# Shaping a nanobody against FK506-binding protein 2

The surface this nanobody covers on FK506-binding protein 2, from Emericella nidulans, is a pocket of aromatic and aliphatic side chains, bordered by charged residues and a nonpolar loop.

Target sequence: ASLGVETTHGVECNRKTTKGDTVKMHYRGTLAEDGSQFDASYDRGTPFKFKLGAGRVIKGWDEGLLDMCVGEKRTLTIPPEYGYGDRGIGPIPGGATLIFQTELLEIEGVPKDEL

Starting nanobody: DVQLVESGGGLVQPGGSLRLSCAASGFTFSDYWMGWFRQAPGKEREFIGTINPGGDKTWYAVSEKGRFTISRDNSKNTLYLQMNSLRPEDTAVYYCARIRDWVSGWKDAYWGQGTLVTVSS

Computed backbone of the complex, before any changes:
């Protein structure tokens, strides 16, 4: 199956995410099968920071969060081959399709006047 | 500073039981998923199970179902592993882990120093 990327809140901007950016995100992750939540940055009260396109996160994130404006929201539908495959991890069973609601909060090192 | 300190390991006979503890400090314990892992000599670190921040849901590796129970006491910042019906193949160093997220896998987990469990007659 292919990676699903849906813009749920669009933003016009001059600077979009690219591979190598360090970004700060809020997100909520649920299992497509039953809608149960397995993770949310909101529950920790701290944005999730990572280097985009560097293999630090699942493939669906590294590919699905490119070309994104600060303030933009996306829903990612991540089939297992873009996620945790047949083996799963922790609360995510093998073969799971994951739904992530995401919001880009910041591209680190990029001042507001360049966005 | 984040610290995870496992205790309760030792020598136990086959069929015996052992309870491991993991004392956590330096972070808000109740905000995090916690997990237990083990590493036998010459083998890769193996997932045992995980428990959600609230302590009301647990997930276990298929191979450990029914013998091991994970619990936590958020008022004491402590994670527990109850191990029953121990077998020689359970001999390993047991690690407590703080799991930050399920987006990066275990790449950003913080690991304790481990406690040795030896199951032998």
């Amino acid at each position: 199956a292919s990676l699903g990327v849906e813009t749920t809140h669009g933003v016009e901007c001059n600077r979009k995410t690219t591979k190598g950016d360090t970004v700060k995100m809020h997100y909520r992750g649920t299992l497509a099968e039953d809608g149960s939540q397995f993770d949310a940055s909101y529950d920790r009260g701290t944005p999730f920071k990572f280097k985009l396109g560097a293999g630090r996160v699942i493939k669906g994130w590294d590919e699905g969060l490119l070309d994104m404006c600060v303030g933009e929201k996306r829903t990612l539908t991540i089939p297992p081959e873009y996620g945790y495959g047949d083996r799963g991890i922790g609360p995510i069973p093998g073969g799971a399709t994951l739904i992530f609601q995401t919001e880009l909060l910041e591209i680190e090192g990029v001042p507001k006047d360049e966005l | 500073d984040v610290q995870l300190v496992e205790s309760g390991g030792g020598l136990v006979q086959p069929g015996g039981s052992l309870r491991l503890s993991c004392a956590a400090s330096g972070f808000t314990f109740s905000d995090y998923w916690m997990g237990w892992f083990r590493q036998a000599p010459g083998k890769e670190r193996e997932f045992i199970g995980t428990i959600n921040p609230g302590g009301d849901k647990t997930w276990y590796a298929v191979s450990e179902k029914g013998r091991f129970t994970i619990s936590r006491d958020n008022s004491k910042n402590t994670l527990y592993l109850q191990m029953n019906s121990l077998r020689p193949e359970d001999t390993a160093v047991y690690y407590c882990a703080r799991i930050r997220d399920w987006v990066s896998g275990w790449k950003d987990a913080y690991w304790g120093q481990g406690t040795l469990v030896t199951v032998s007659s």

Every structure and effect here is predicted, and none rests on measured binding. Numbering runs sequentially along each chain, without an antibody scheme. Each mutant is built on and compared with the reference, the best design so far.

## Mutant 1

Q: Binder W33, in CDR1, rests against target P91. What's the likely effect of W33->Y?

A: Likely no real change, so the starting design remains the reference. Y33 still touches P91, and binder Y32 now meets target R44. Either ring apparently serves against the proline.

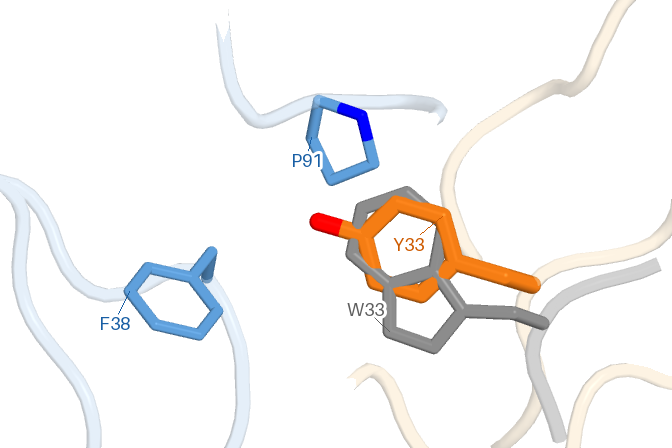
W33->Y beside target F38 and P91, with the old side chain gray, the new one orange and target residues blue. These views use one predicted model apiece and draw its polar contacts as dashes; the description keeps to bonds found in a majority of the models.

## Mutant 2

Q: Binder W33 touches target P91. In CDR3, D101 lies against target F48 near the like-charged D39, and K107 leans on target R56. Is W33->Y with D101->H and K107->R predicted to give a stronger binder, a weaker binder, or no change?

A: No real change, and none is kept. Y33 hydrogen-bonds to the backbone of target F38, H101 to target Y27 and R44, and R107 to the backbone of target G55. Extra hydrogen bonds do not guarantee a better design.

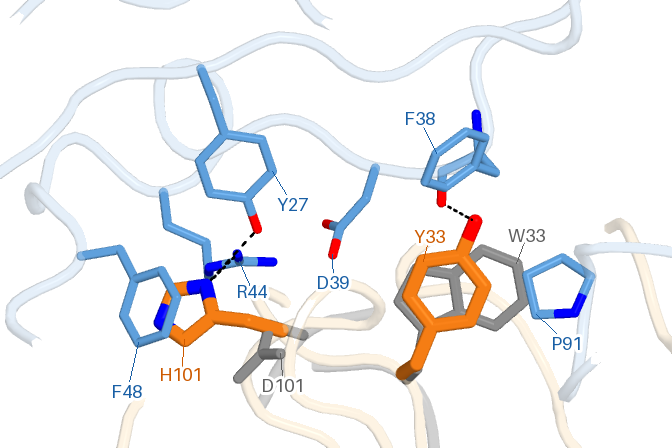
D101->H and W33->Y with target Y27, F38, D39, R44, F48 and P91.

## Mutant 3

Q: Binder R100, in CDR3, touches target F48 and hydrogen-bonds through its backbone to target R44. Say the binder carries R100->I: gain, loss, or no real change?

A: No real change is predicted, and the reference stands. I100 keeps the backbone bond but leaves F48, suggesting that the arginine side chain brings little net benefit.

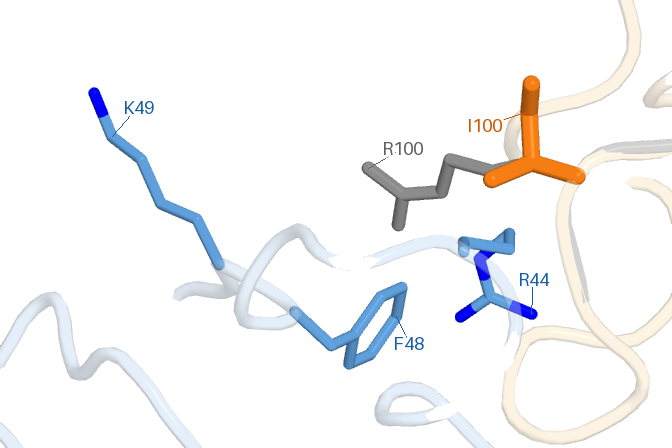
R100->I with target R44, F48 and K49.

## Mutant 4

Q: Binder W33 contacts target P91, R100 contacts target R44 and F48, and K107 contacts target R56. Does the mutant with W33->Y, R100->D and K107->R hold on more tightly?

A: Seemingly not; its predicted grip stays similar, and the reference is unchanged. Y33 and R107 again bond to the target backbone, while D100 keeps only its backbone bond to R44. Binder V103 loses its links to target V57 and Y84, which may offset the additions.

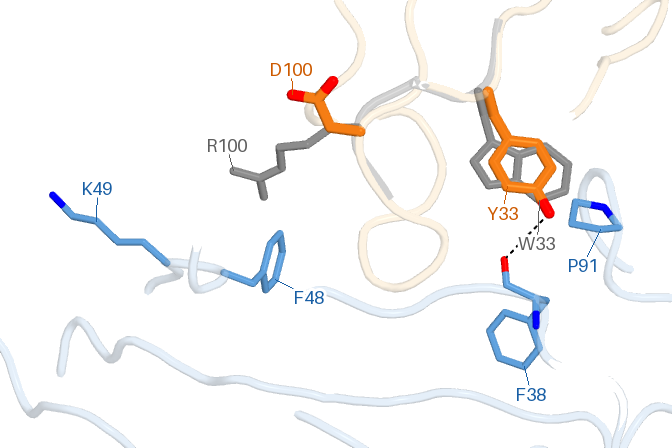
W33->Y and R100->D with target F38, F48, K49 and P91.

## Mutant 5

Q: Binder S104, in CDR3, only grazes target R56, V57 and Y84. Gain, loss or no change from S104->Q?

A: A predicted loss, so serine stays. Q104 reaches target F48, but binder K107 leaves target R56, and binder R100 comes close to the like-charged target R44. The longer side chain may push the loop into a less favorable position.

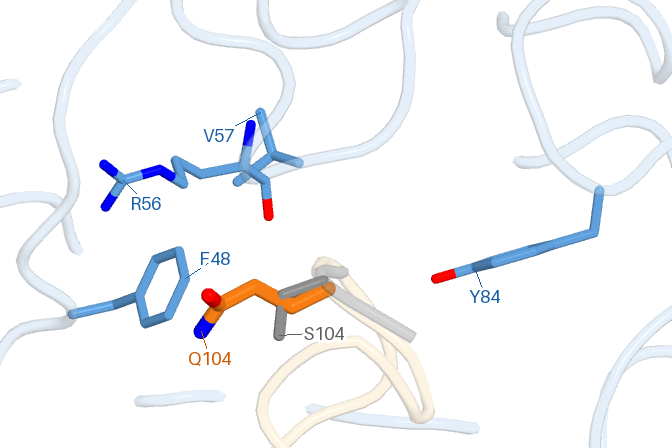
S104->Q with target F48, R56, V57 and Y84.

## Mutant 6

Q: Binder G105, in CDR3, makes a backbone hydrogen bond to target Y84. Is G105->M neutral for binding?

A: No, it is predicted to be slightly detrimental, and glycine stays. M105 keeps the bond and touches target V57, I58 and Y84, but binder V103 loses its links to target Y27, V57 and Y84. Methionine probably competes with V103 for room.

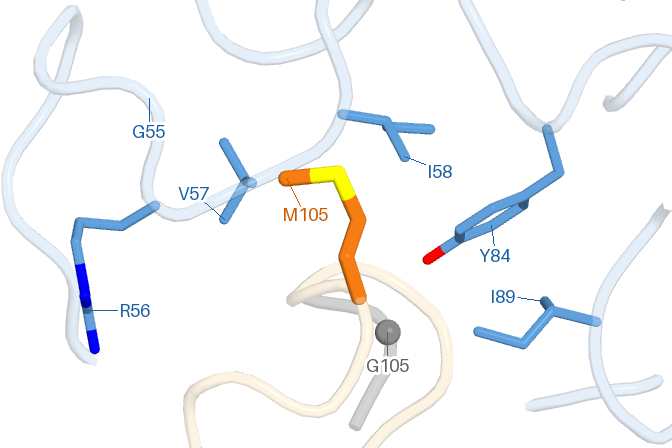
G105->M with target G55, R56, V57, I58, Y84 and I89.

## Mutant 7

Q: Binder W106, in CDR3, lies against target I89. What's the likely effect of W106->Y?

A: Likely a loss in binding, so the swap is dropped. Y106 still meets I89, but binder W33, W59 and V103 lose contact with target P91, G90 and F48, respectively. A new salt bridge from binder E44 to target R87 does not compensate. The tyrosine hydroxyl may suit this nonpolar spot poorly.

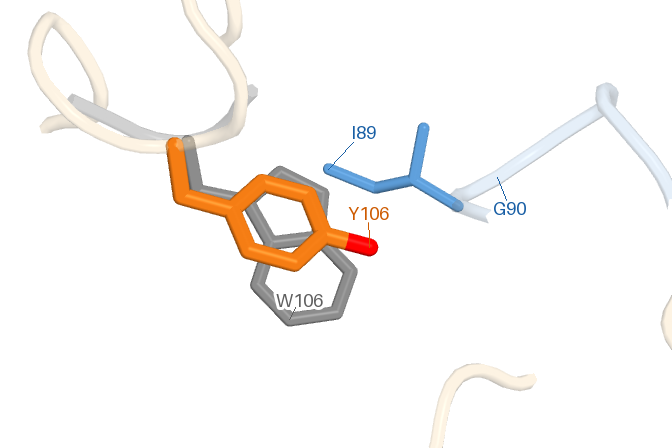
W106->Y with target I89 and G90.

## Mutant 8

Q: Binder R100 contacts target R44 and F48, D101 sits by target F48 and D39, and K107 touches target R56. Where does R100->D with D101->H and K107->R belong: stronger binder, weaker binder, or no change?

A: Stronger binder, by prediction, and this becomes the reference. D100 retains the backbone bond to R44. H101 hydrogen-bonds to target Y27 and R44 and nestles against Y27 and F48, while R107 bonds to target G55 and R56.

Histidine plausibly relieves repulsion from D39, and losing R100 removes a positive charge near R44. The swaps arrive together, so this comparison credits none alone.

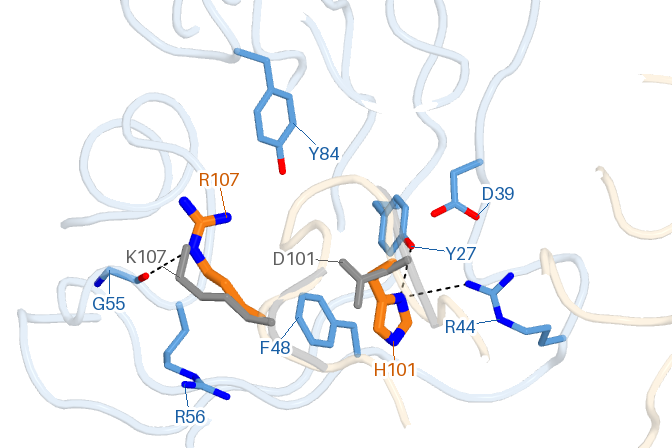
D101->H and K107->R with target Y27, D39, R44, F48, G55 and R56.

## Mutant 9

Q: Binder W33 still rests on target P91. Say W33->Y goes into the new reference: gain, loss, or no real change?

A: A predicted gain, and the swap is carried forward. Y33 keeps P91 and adds a hydrogen bond to the backbone of target F38. That bond also appears in mutants 2 and 4 without a gain, so its value seems to depend on context. Those mutants differ from this one only in retaining R100 or D101, respectively, which suggests that both need replacing.

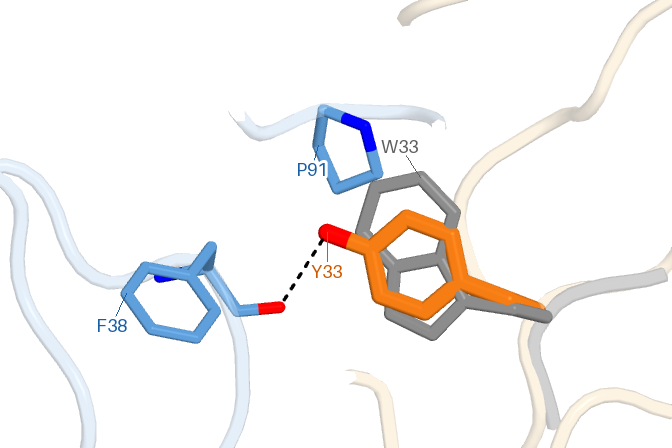
W33->Y with target F38 and P91.

## Mutant 10

Q: Binder Y32, in CDR1, touches target R44; H101 engages target Y27, R44 and F48; and R107 engages target G55 and R56. Gain, loss or no change from Y32->D, H101->E and R107->W together?

A: A large predicted loss, and all are discarded. D32 has no stable contact, E101 keeps only F48, and W107 touches R56 without bonding to G55. Lost hydrogen bonds and an acid returning near target D39 are plausible causes, though the swaps' effects cannot be separated here.

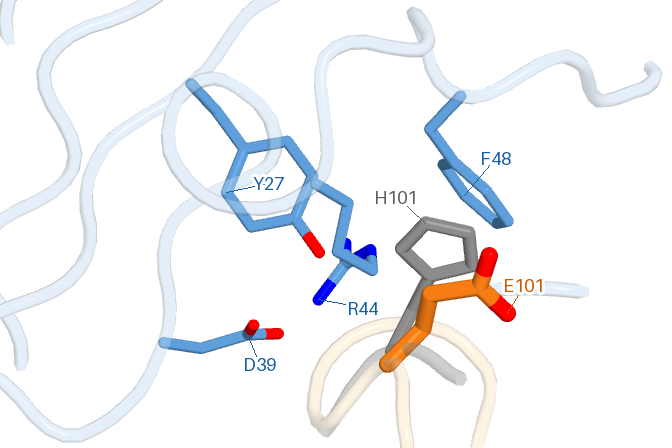
H101->E with target Y27, D39, R44 and F48.

## Mutant 11

Q: Binder V103, in CDR3, sits among target F48, V57, I58, W61 and F100, with its backbone bonded to target I58 and Y84. Does the V103->W mutant hold on more tightly?

A: Seemingly not; its predicted grip loosens greatly, and valine stays. The mutant cannot be placed reliably on the target, so its contacts are unknown. Tryptophan is probably too large for the space that valine fills.

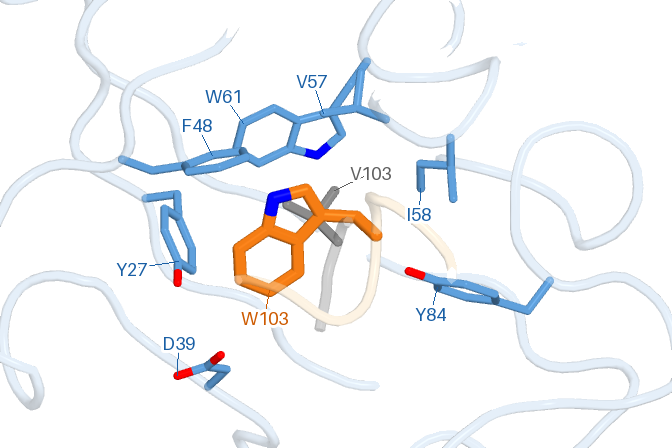
V103->W with target Y27, F48, V57, I58, W61 and Y84.

## Mutant 12

Q: Binder W102, in CDR3, spans target F38, D39, I89, G90 and P91, with backbone bonds to target D39 and Y84. Is W102->I a neutral change?

A: No, it is predicted to be detrimental, and tryptophan stays. I102 keeps the backbone bonds and reaches target I92, but gives up I89 and G90. The broad indole seems better able to cover this loop.

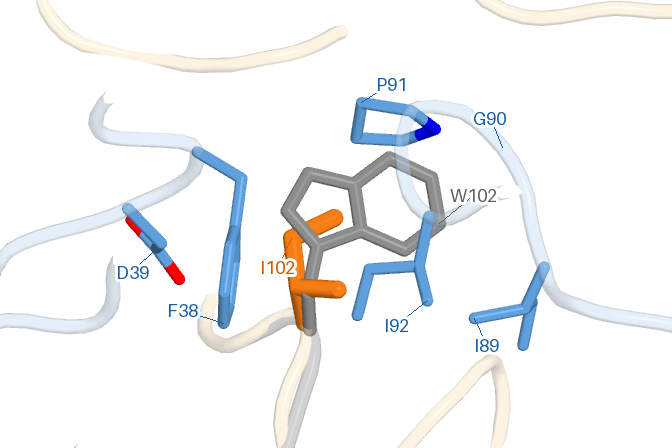
W102->I with target F38, D39, I89, G90, P91 and I92.

## Mutant 13

Q: Binder W106 leans on target I89. What's the likely effect of W106->F?

A: Likely a gain in binding, and this becomes the reference. F106 also touches I89, so the contacts do not explain the gain. A compact, wholly nonpolar ring may fit best, consistent with tyrosine's poor showing, although that swap is made on an earlier reference.

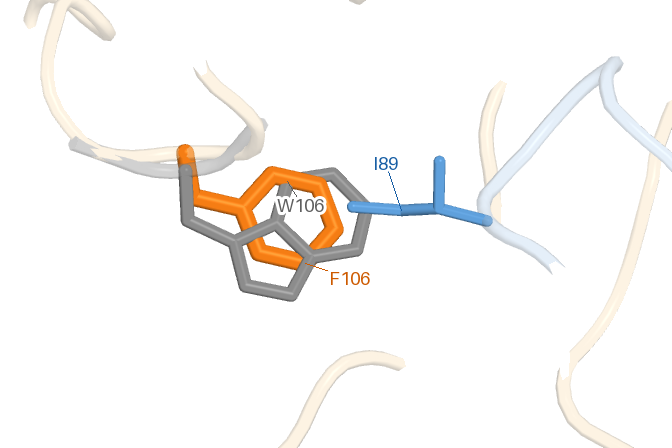
W106->F with target I89.

## Mutant 14

Q: Binder H101 hydrogen-bonds to target Y27 and R44 and rests against Y27 and F48. Which bin fits H101->D: stronger binder, weaker binder, or no change?

A: A much weaker binder is predicted, so histidine stays. D101 retains only F48, while binder Y32 loses target R44 and binder Y33 loses its F38 bond and P91 contact. This single swap isolates the importance of position 101. Aspartate probably both forfeits histidine's bonds and restores repulsion from target D39.

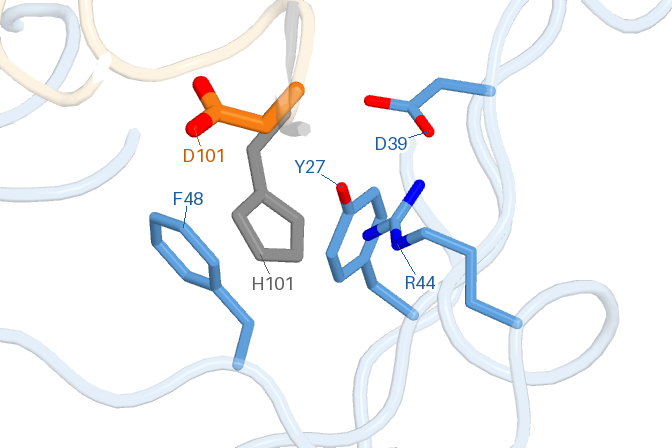
H101->D with target Y27, D39, R44 and F48.

## Mutant 15

Q: Binder D100 bonds to target R44 through its backbone. Say it undergoes D100->V: gain, loss, or no real change?

A: No real change is predicted, and D100 stays. V100 makes the same bond, though binder H101 no longer lies snugly against target Y27. Any benefit of R100->D therefore probably comes from removing arginine more than from adding an acid.

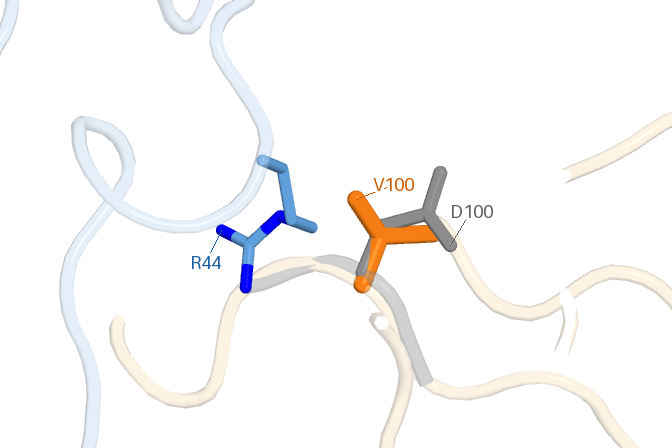
D100->V with target R44.

## What this target wants

The best design is mutant 13, which carries W33->Y, R100->D, D101->H, W106->F and K107->R. It is predicted to bind far better than the start, with a confidently modelled interface.

Final sequence: DVQLVESGGGLVQPGGSLRLSCAASGFTFSDYYMGWFRQAPGKEREFIGTINPGGDKTWYAVSEKGRFTISRDNSKNTLYLQMNSLRPEDTAVYYCARIDHWVSGFRDAYWGQGTLVTVSS

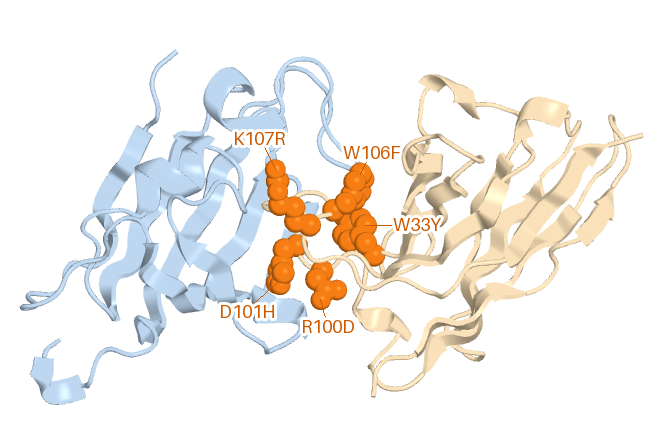
The final complex, with the target pale blue, the binder pale orange and side chains that differ from the start as orange spheres.

The predictions favor an interface carried by binder positions 101 to 103: histidine bonding to target Y27 and R44, a broad tryptophan across the target's I89 to P91 loop, and a compact valine in the pocket. Around this core they favor small residues at binder 104 and 105, phenylalanine at 106 and, once 100 and 101 are replaced, tyrosine at 33. Position 100 works through its backbone and accepts aspartate or valine. Binder R107 adds a bond to target G55, but its own contribution is never isolated.

The predictions disfavor an acid at 101, great bulk at 103, isoleucine at 102, glutamine at 104, tyrosine at 106 and, mildly, methionine at 105. Arginine at 100 also seems best avoided alongside H101.